Engineer: The target is the threonine efflux protein from Pseudomonadota, or possibly one domain of it: MVRVMIDHARLARPFNSPLECGLRLLFVLAAAEGTSLDLQRLIFYDYLLVHSGDVPGGPVSLHPPVPHRSTELLIRRDLVQLGLNEMFARELIQKTLDARGINYHSTKLTSAFLMLMQTAYADGLRVRSSWLISEFHHYDDSDLQAYMSKNIPNWGAEFDNLTAINALEL

The starting nanobody, numbered sequentially along its chain, is: QVQLQESGGGLVQPGGSLRLSCAASGTDFSLEYMGWYRQAPGKERELVASINSRGRTYYAESVEGRFTISRDNVKNTLYLQMNSLKPEDTAMYYCRDFFTGSWGQGTQVTVSS

In silico complex, binder last:
């Protein structure tokens, strides 16, 4: 409990650095080995990776719940782009171009680099990235978009109630 | 909530066929994306097949060509036609609504001589 709360507080920092986001995505891309993923799917996957507890039957979330889900996804888009650029510059991911645009995949360095990460948080990312790929790899892009659109408004409803209560108390 | 009820399981000889049904009911079902899982004793539950509302399908490699998933949107029923059954297909089969995360109670399929 205390370790999990400390890890969540560290990762809930307001700026959740691009480097940290890029590192998380290495675990996702490694788990998706043999598959290239586009930016939009990686944005959704980064959310699901650290908020896995929102999904019925998913592992306990690594990050605390957040309000205003649509705003969260917009901020997450920027962090994912910057994080991917960090990993690309380090040759830990590669880009390919196909009919759908730019796609990202792991490199031979990705697995070797991730094997060096032995923290409890890294183990948590391994478990959750494996679960994520197993749960969602069979969704096509339109099905994943529909899933997120249906469920995002329901995740974090408790923050909406607390915000309304706090506004009344002012 | 969606409620799911599987039926059609049973004992069958190798090479035989079964058709599983999953009747969906409840106040808020969309049946946007549905699938069949199976779980053999001591194994993890695995995805067997899925189908979205437009009829696009996915099959696990171990069952492709032998199993066919389909849906009847009028009856709100999901089907799994299982042909050329093998002993390794023996498992509890579960229906799932992916968007709500709801599971059925399962129906047993046993393939044995």
């Amino acid at each position: 409990m205390v370790r999990v709360m400390i890890d969540h507080a560290r990762l809930a920092r307001p700026f959740n650095s691009p480097l940290e986001c890029g590192l998380r995505l290495l675990f996702v891309l490694a788990a998706a080995e043999g598959t290239s993923l586009d930016l939009q799917r990686l944005i959704f996957y980064d959310y699901l990776l650290v908020h896995s507890g929102d999904v019925p039957g998913g592992p306990v979330s690594l990050h605390p719940p957040v309000p205003h889900r649509s705003t969260e996804l917009l901020i997450r888009r920027d962090l994912v782009q910057l994080g991917l650029n960090e990993m690309f510059a380090r040759e830990l991911i590669q880009k390919t171009l196909d009919a759908r645009g730019i796609n990202y995949h792991s490199t031979k360095l990705t697995s070797a680099f991730l094997m060096l990460m032995q923290t409890a948080y890294a183990d948590g990312l391994r478990v959750r990235s494996s679960w994520l790929i197993s749960e969602f790899h069979h969704y096509d892009d339109s099905d994943l978009q529909a899933y997120m659109s249906k469920n995002i408004p329901n995740w974090g409803a408790e923050f909406d109630n607390l915000t309304a209560i706090n506004a009344l108390e002012l | 909530q969606v409620q799911l009820q599987e039926s059609g399981g049973g004992l069958v000889q190798p090479g035989g066929s079964l058709r599983l049904s999953c009747a969906a009911s409840g106040t808020d079902f969309s049946l946007e994306y549905m699938g069949w899982y199976r779980q053999a004793p001591g194994k993890e539950r695995e995805l067997v097949a899925s189908i979205n509302s437009r009829g696009r399908t996915y099959y696990a490699e171990s069952v492709e060509g032998r199993f066919t998933i389909s849906r009847d949107n009028v009856k709100n029923t999901l089907y799994l036609q299982m042909n050329s059954l093998k002993p390794e297909d023996t498992a509890m089969y579960y229906c799932r609504d992916f968007f709500t995360g709801s599971w059925g109670q399962g129906t047993q399929v046993t393939v044995s001589s």

Analyst: Every structure and binding outcome here is a prediction from computed models, not a measurement.

Engineer: The binder's F98, in CDR3, rests against the target's H138. Does F98G reduce predicted binding?

Analyst: No, it increases it, and this design becomes the incumbent. G98 forms a backbone hydrogen bond to the target's Y139. The binder's F99 now also touches Y139, and its R54 gains a salt bridge to the target's D140. Removing the ring probably lets the loop settle closer.

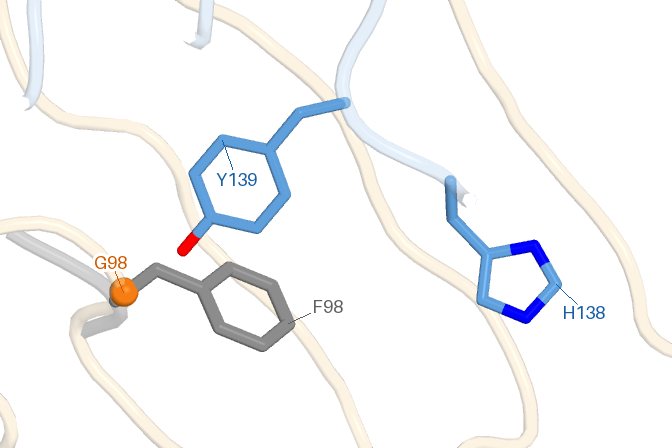
F98G beside the target's H138 and Y139, with the old side chain gray, the new one orange and target residues blue. Dashes in these pictures mark polar contacts in a single prediction; the text goes by what most predictions agree on, which may be fewer bonds.

Engineer: The binder's S30, in CDR1, has no lasting contact with the target. What would you expect S30I to do to binding?

Analyst: Probably weaken it greatly. The model finds no reliable bound arrangement, and the contacts don't explain why.

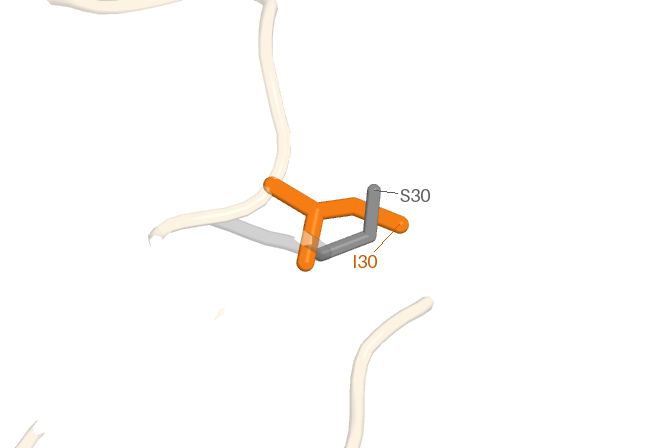
S30I laid onto the incumbent's pose, with no target residue near enough to draw.

Engineer: In CDR3, the binder's F99 lies against the target's Y139, A146, Y147 and K150, and has a backbone hydrogen bond to N151. The binder's G101 grazes the target's P56. Do F99L and G101R together leave predicted affinity intact?

Analyst: No, predicted affinity drops sharply. L99 keeps only A146 and Y147. R101 touches the target's V55, F136 and Y147, forms a salt bridge with E135 and hydrogen-bonds to Y139. But the binder shifts, losing its Y33 hydrogen bond to the target's H138 backbone and its R56 salt bridge to D140. The new contacts seem to come at the expense of established ones, though neither substitution can be blamed alone.

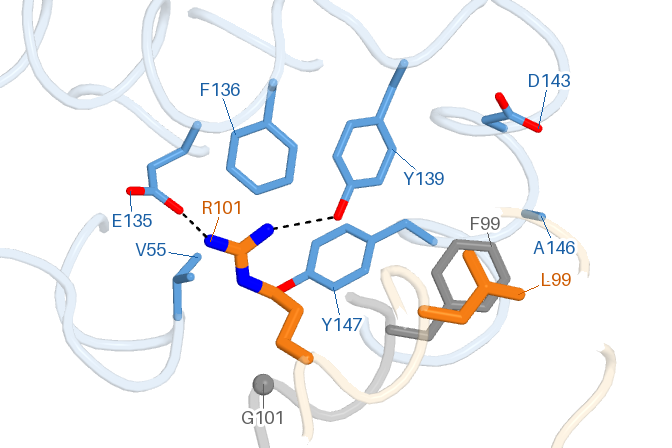
F99L and G101R among target residues including E135, F136, Y139, A146 and Y147.

Engineer: The binder's S53, in CDR2, makes no consistent target contact. Might S53I be expected to bind more poorly?

Analyst: Yes, much poorer binding is expected, with no dependable placement on the target. No lost contact accounts for it, though a bulky, branched side chain might distort the loop.

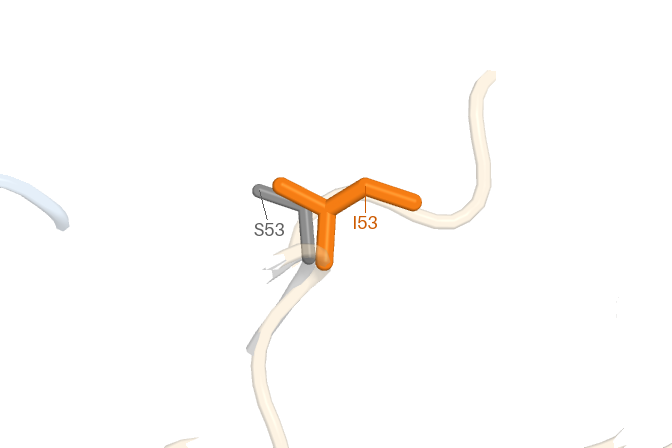
S53I laid onto the incumbent's pose, with no target residue within drawing range.

Engineer: The binder's R96, in CDR3, forms a salt bridge with the target's E135. After R96L, how well is it predicted to bind?

Analyst: Probably far less well, and no convincing complex emerges. Leucine cannot pair with a carboxylate, so the missing charge is the likely cause.

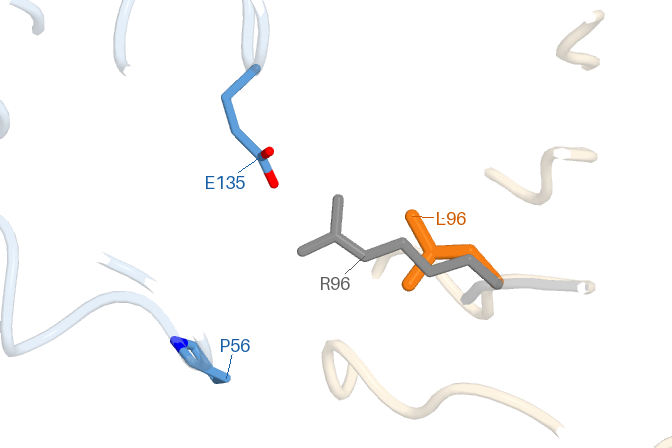
R96L laid onto the incumbent's pose, near the target's P56 and E135.

Engineer: The binder's Y33, in CDR1, hydrogen-bonds to the target's H138 backbone and touches Y139 and D143. Its N52, in CDR2, touches and hydrogen-bonds to D143. Do Y33I and N52F undermine what the incumbent does well?

Analyst: Yes, predicted binding is weaker. I33 touches the target's Y139 and Y147, while F52 lies against H138, Y139 and D143. The binder's S50 gains a hydrogen bond to H138 and its F99 gains contact with N151, but F99 leaves Y139 and A146, and G98 loses its bond to Y139. Replacing a polar partner of D143 with a nonpolar ring may be costly, but this design doesn't separate the two substitutions.

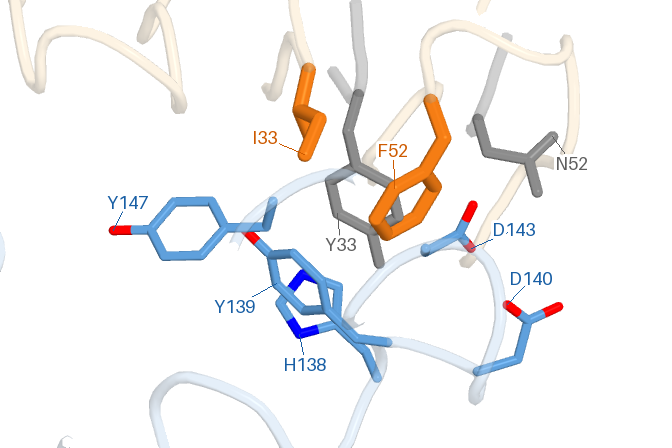
Y33I and N52F with the target's H138, Y139, D140, D143 and Y147.

Engineer: The binder's R54, in CDR2, pairs with the target's D140, and its F99 covers the patch around the target's Y147. Does combining R54H with F99L reduce predicted binding?

Analyst: Yes, severely, and the binder's position becomes uncertain. Histidine is shorter than arginine and mostly uncharged, while leucine offers less surface than phenylalanine. Either could contribute.

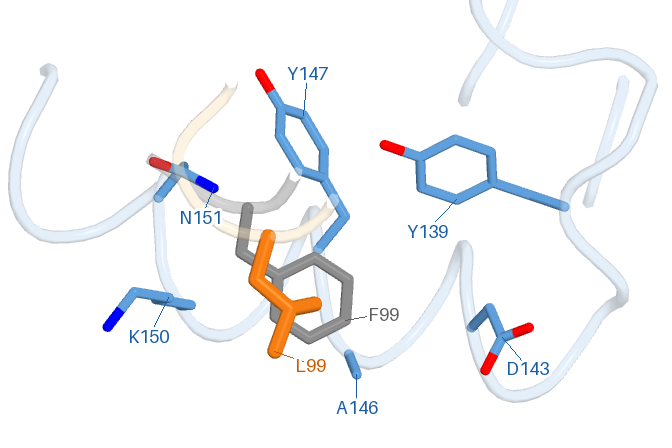
F99L with the target's Y139, D143, A146, Y147, K150 and N151.

Engineer: The binder's Y58, in CDR2, leans on the target's H138. What would you expect from Y58S?

Analyst: Probably much weaker binding, as the model cannot place the binder with confidence. Serine is likely too small to replace the aromatic surface against that histidine.

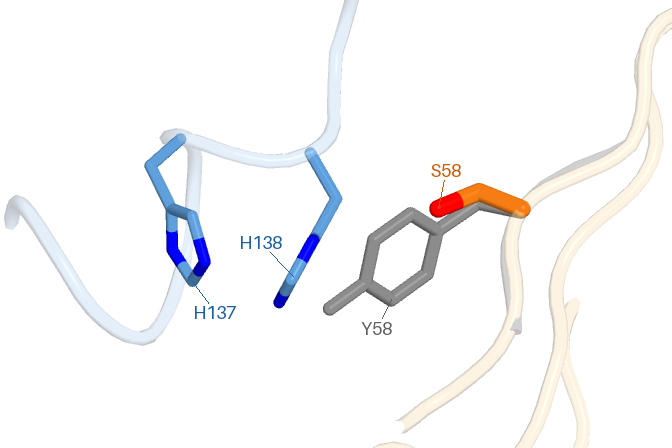
Y58S laid onto the incumbent's pose, beside the target's H137 and H138.

Engineer: Does R54N alone, at the binder's salt bridge to the target's D140, leave predicted affinity intact?

Analyst: No, it falls steeply, with no trustworthy pose. Asparagine can hydrogen-bond but lacks arginine's charge and reach, which this acidic spot appears to need. That also fits the design containing R54H.

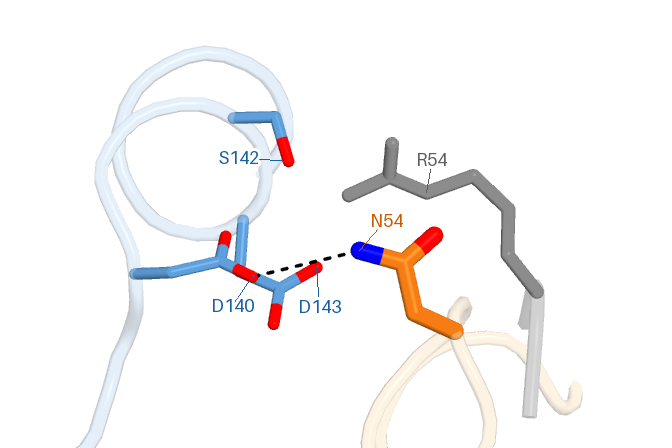
R54N near the target's D140, S142 and D143.

Engineer: The binder's G101 only brushes the target's P56. Might G101P be expected to bind more poorly?

Analyst: Yes, far poorer binding is expected. P101 brushes P56 just as lightly, so the contacts offer no explanation. CDR3 may need glycine's backbone freedom here, which both proline and the earlier arginine restrict.

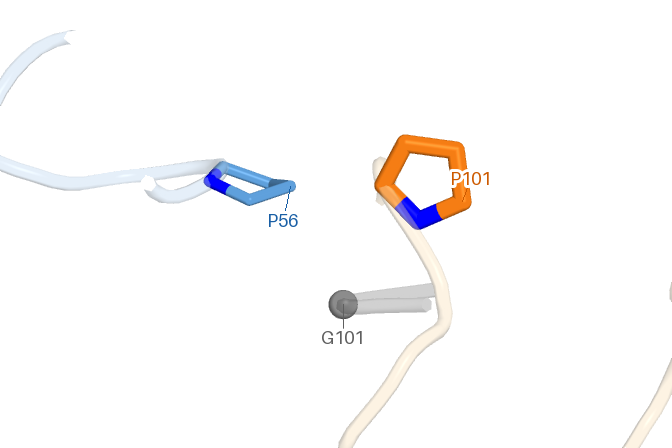
G101P next to the target's P56.

Engineer: The binder's F99 spans the target's Y139, A146, Y147 and K150. After F99W, how well should it bind?

Analyst: Probably much less well, and the model settles on no credible complex. The larger double ring may not fit the space that phenylalanine fills.

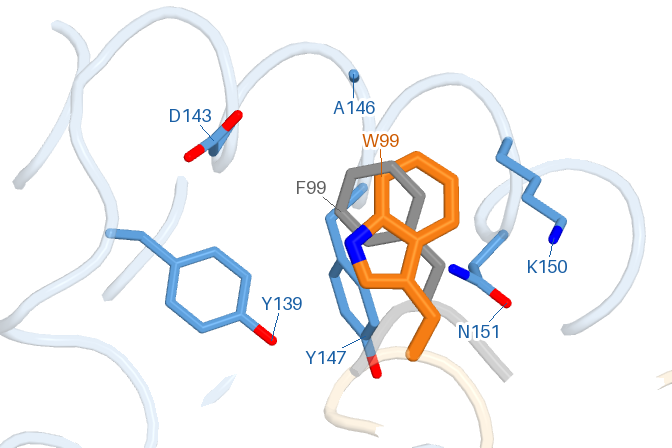
F99W with the target's Y139, D143, A146, Y147, K150 and N151.

Engineer: Does R96I, replacing the binder's partner for the target's E135, undermine the incumbent's predicted binding?

Analyst: Yes, by a wide margin. I96 holds no lasting contact with the target. As with leucine, a hydrophobic side chain seems unable to stand in for the charge pair.

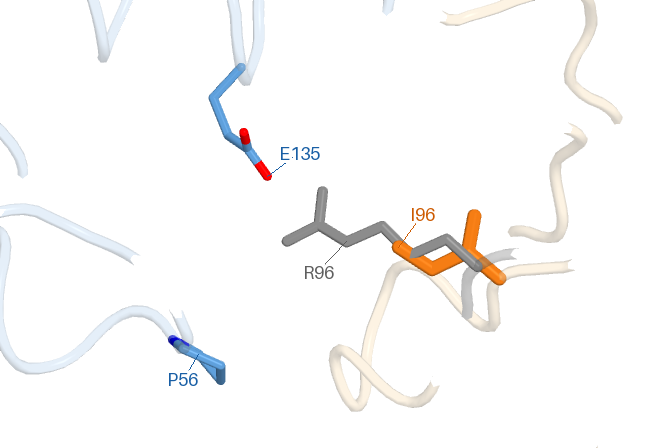
R96I near the target's P56 and E135.

Engineer: Besides that R96 salt bridge, the binder has G98's backbone bond to the target's Y139. Do R96N and G98A together reduce predicted binding?

Analyst: Yes, heavily, leaving no reliable pose. Losing the charge could be enough, given the other substitutions at 96, so the effect of alanine at 98 remains unknown.

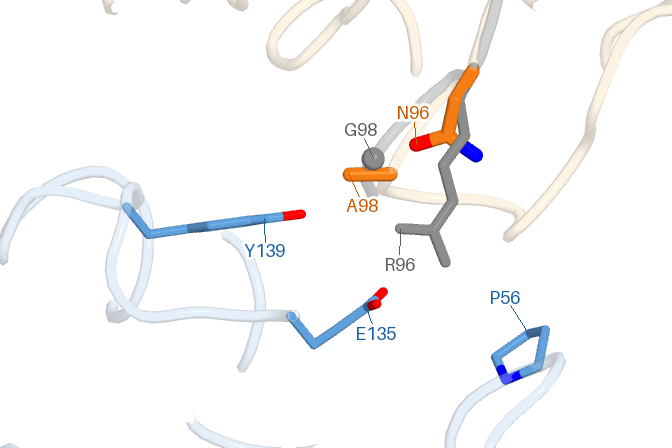
R96N and G98A laid onto the incumbent's pose, with the target's P56, E135 and Y139.

Engineer: What would you expect F99M to do to binding, given the binder's F99 contacts with the target's Y139, A146, Y147, K150 and N151?

Analyst: Probably little or nothing, so the incumbent stays. M99 keeps A146, Y147, K150 and the backbone bond to N151, and trades Y139 for D143. An aromatic ring thus seems optional. Flexible methionine may follow this surface in a way that rigid, bulky tryptophan cannot.

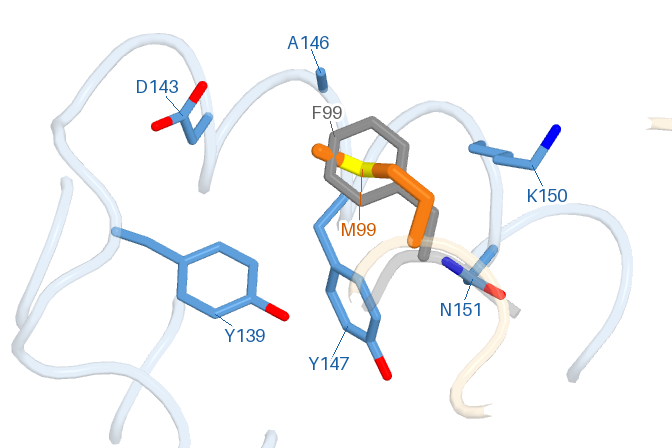
F99M with the target's Y139, D143, A146, Y147, K150 and N151.

Engineer: In CDR1, the binder's F29 has no regular target contact, while its Y33 bonds to the target's H138 backbone and touches Y139 and D143. Do F29Y and Y33V leave predicted affinity intact?

Analyst: Predicted affinity actually increases, making this the incumbent. Y29 still has no regular contact. V33 gives up the hydrogen bond but keeps Y139 and D143. The binder's S50 gains a hydrogen bond to H138, and its F99 loses the target's K150. A smaller residue at 33 may let S50 reach H138, as also happens in the weaker design with Y33I and N52F. Neither substitution appears alone, so the credit cannot be assigned.

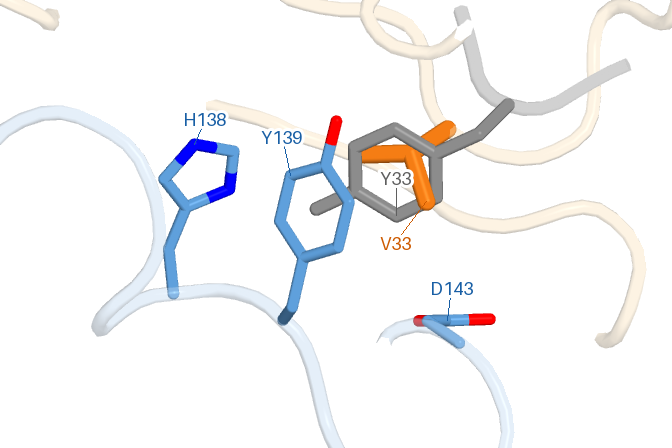
Y33V with the target's H138, Y139 and D143.

Engineer: Which design is best overall?

Analyst: The one carrying F29Y, Y33V and F98G. It is predicted to bind far better than the start, with a confidently modelled interface. Its sequence is: QVQLQESGGGLVQPGGSLRLSCAASGTDYSLEVMGWYRQAPGKERELVASINSRGRTYYAESVEGRFTISRDNVKNTLYLQMNSLKPEDTAMYYCRDGFTGSWGQGTQVTVSS

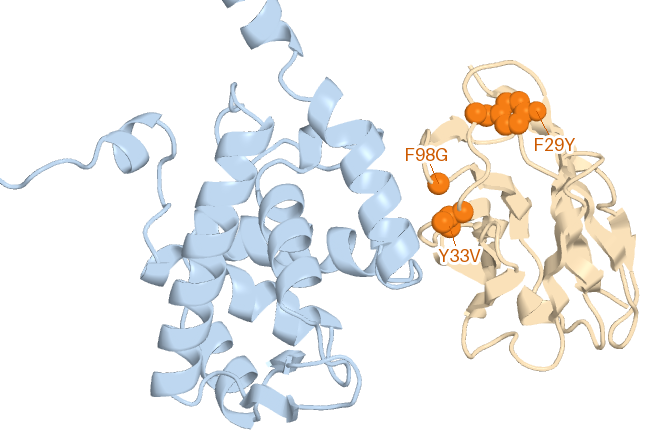
The whole final complex, with the target pale blue, the binder pale orange and side chains that differ from the start as orange spheres.

Engineer: What does this target want from a binder?

Analyst: The predictions favor long, positive side chains facing its acidic residues: the binder's R96 against E135, and R54 against D140 and D143. The binder's N52 adds hydrogen bonds to both aspartates, and its R56 rests on D140.

Around the target's H138, they favor the binder's aromatic Y58, alongside L47 and a hydrogen bond from S50. The target's Y139 suits glycine at binder position 98, bonding through its backbone, and accepts a compact valine at 33. The neighboring A146 and Y147 suit a hydrophobic side chain at binder position 99, either phenylalanine or methionine.

The predictions argue against removing the charge at binder positions 54 or 96, shrinking 58 to serine, enlarging 99 to tryptophan, or putting proline at 101. They also disfavor isoleucine at 30 and 53, so a position without target contacts is not necessarily free to change.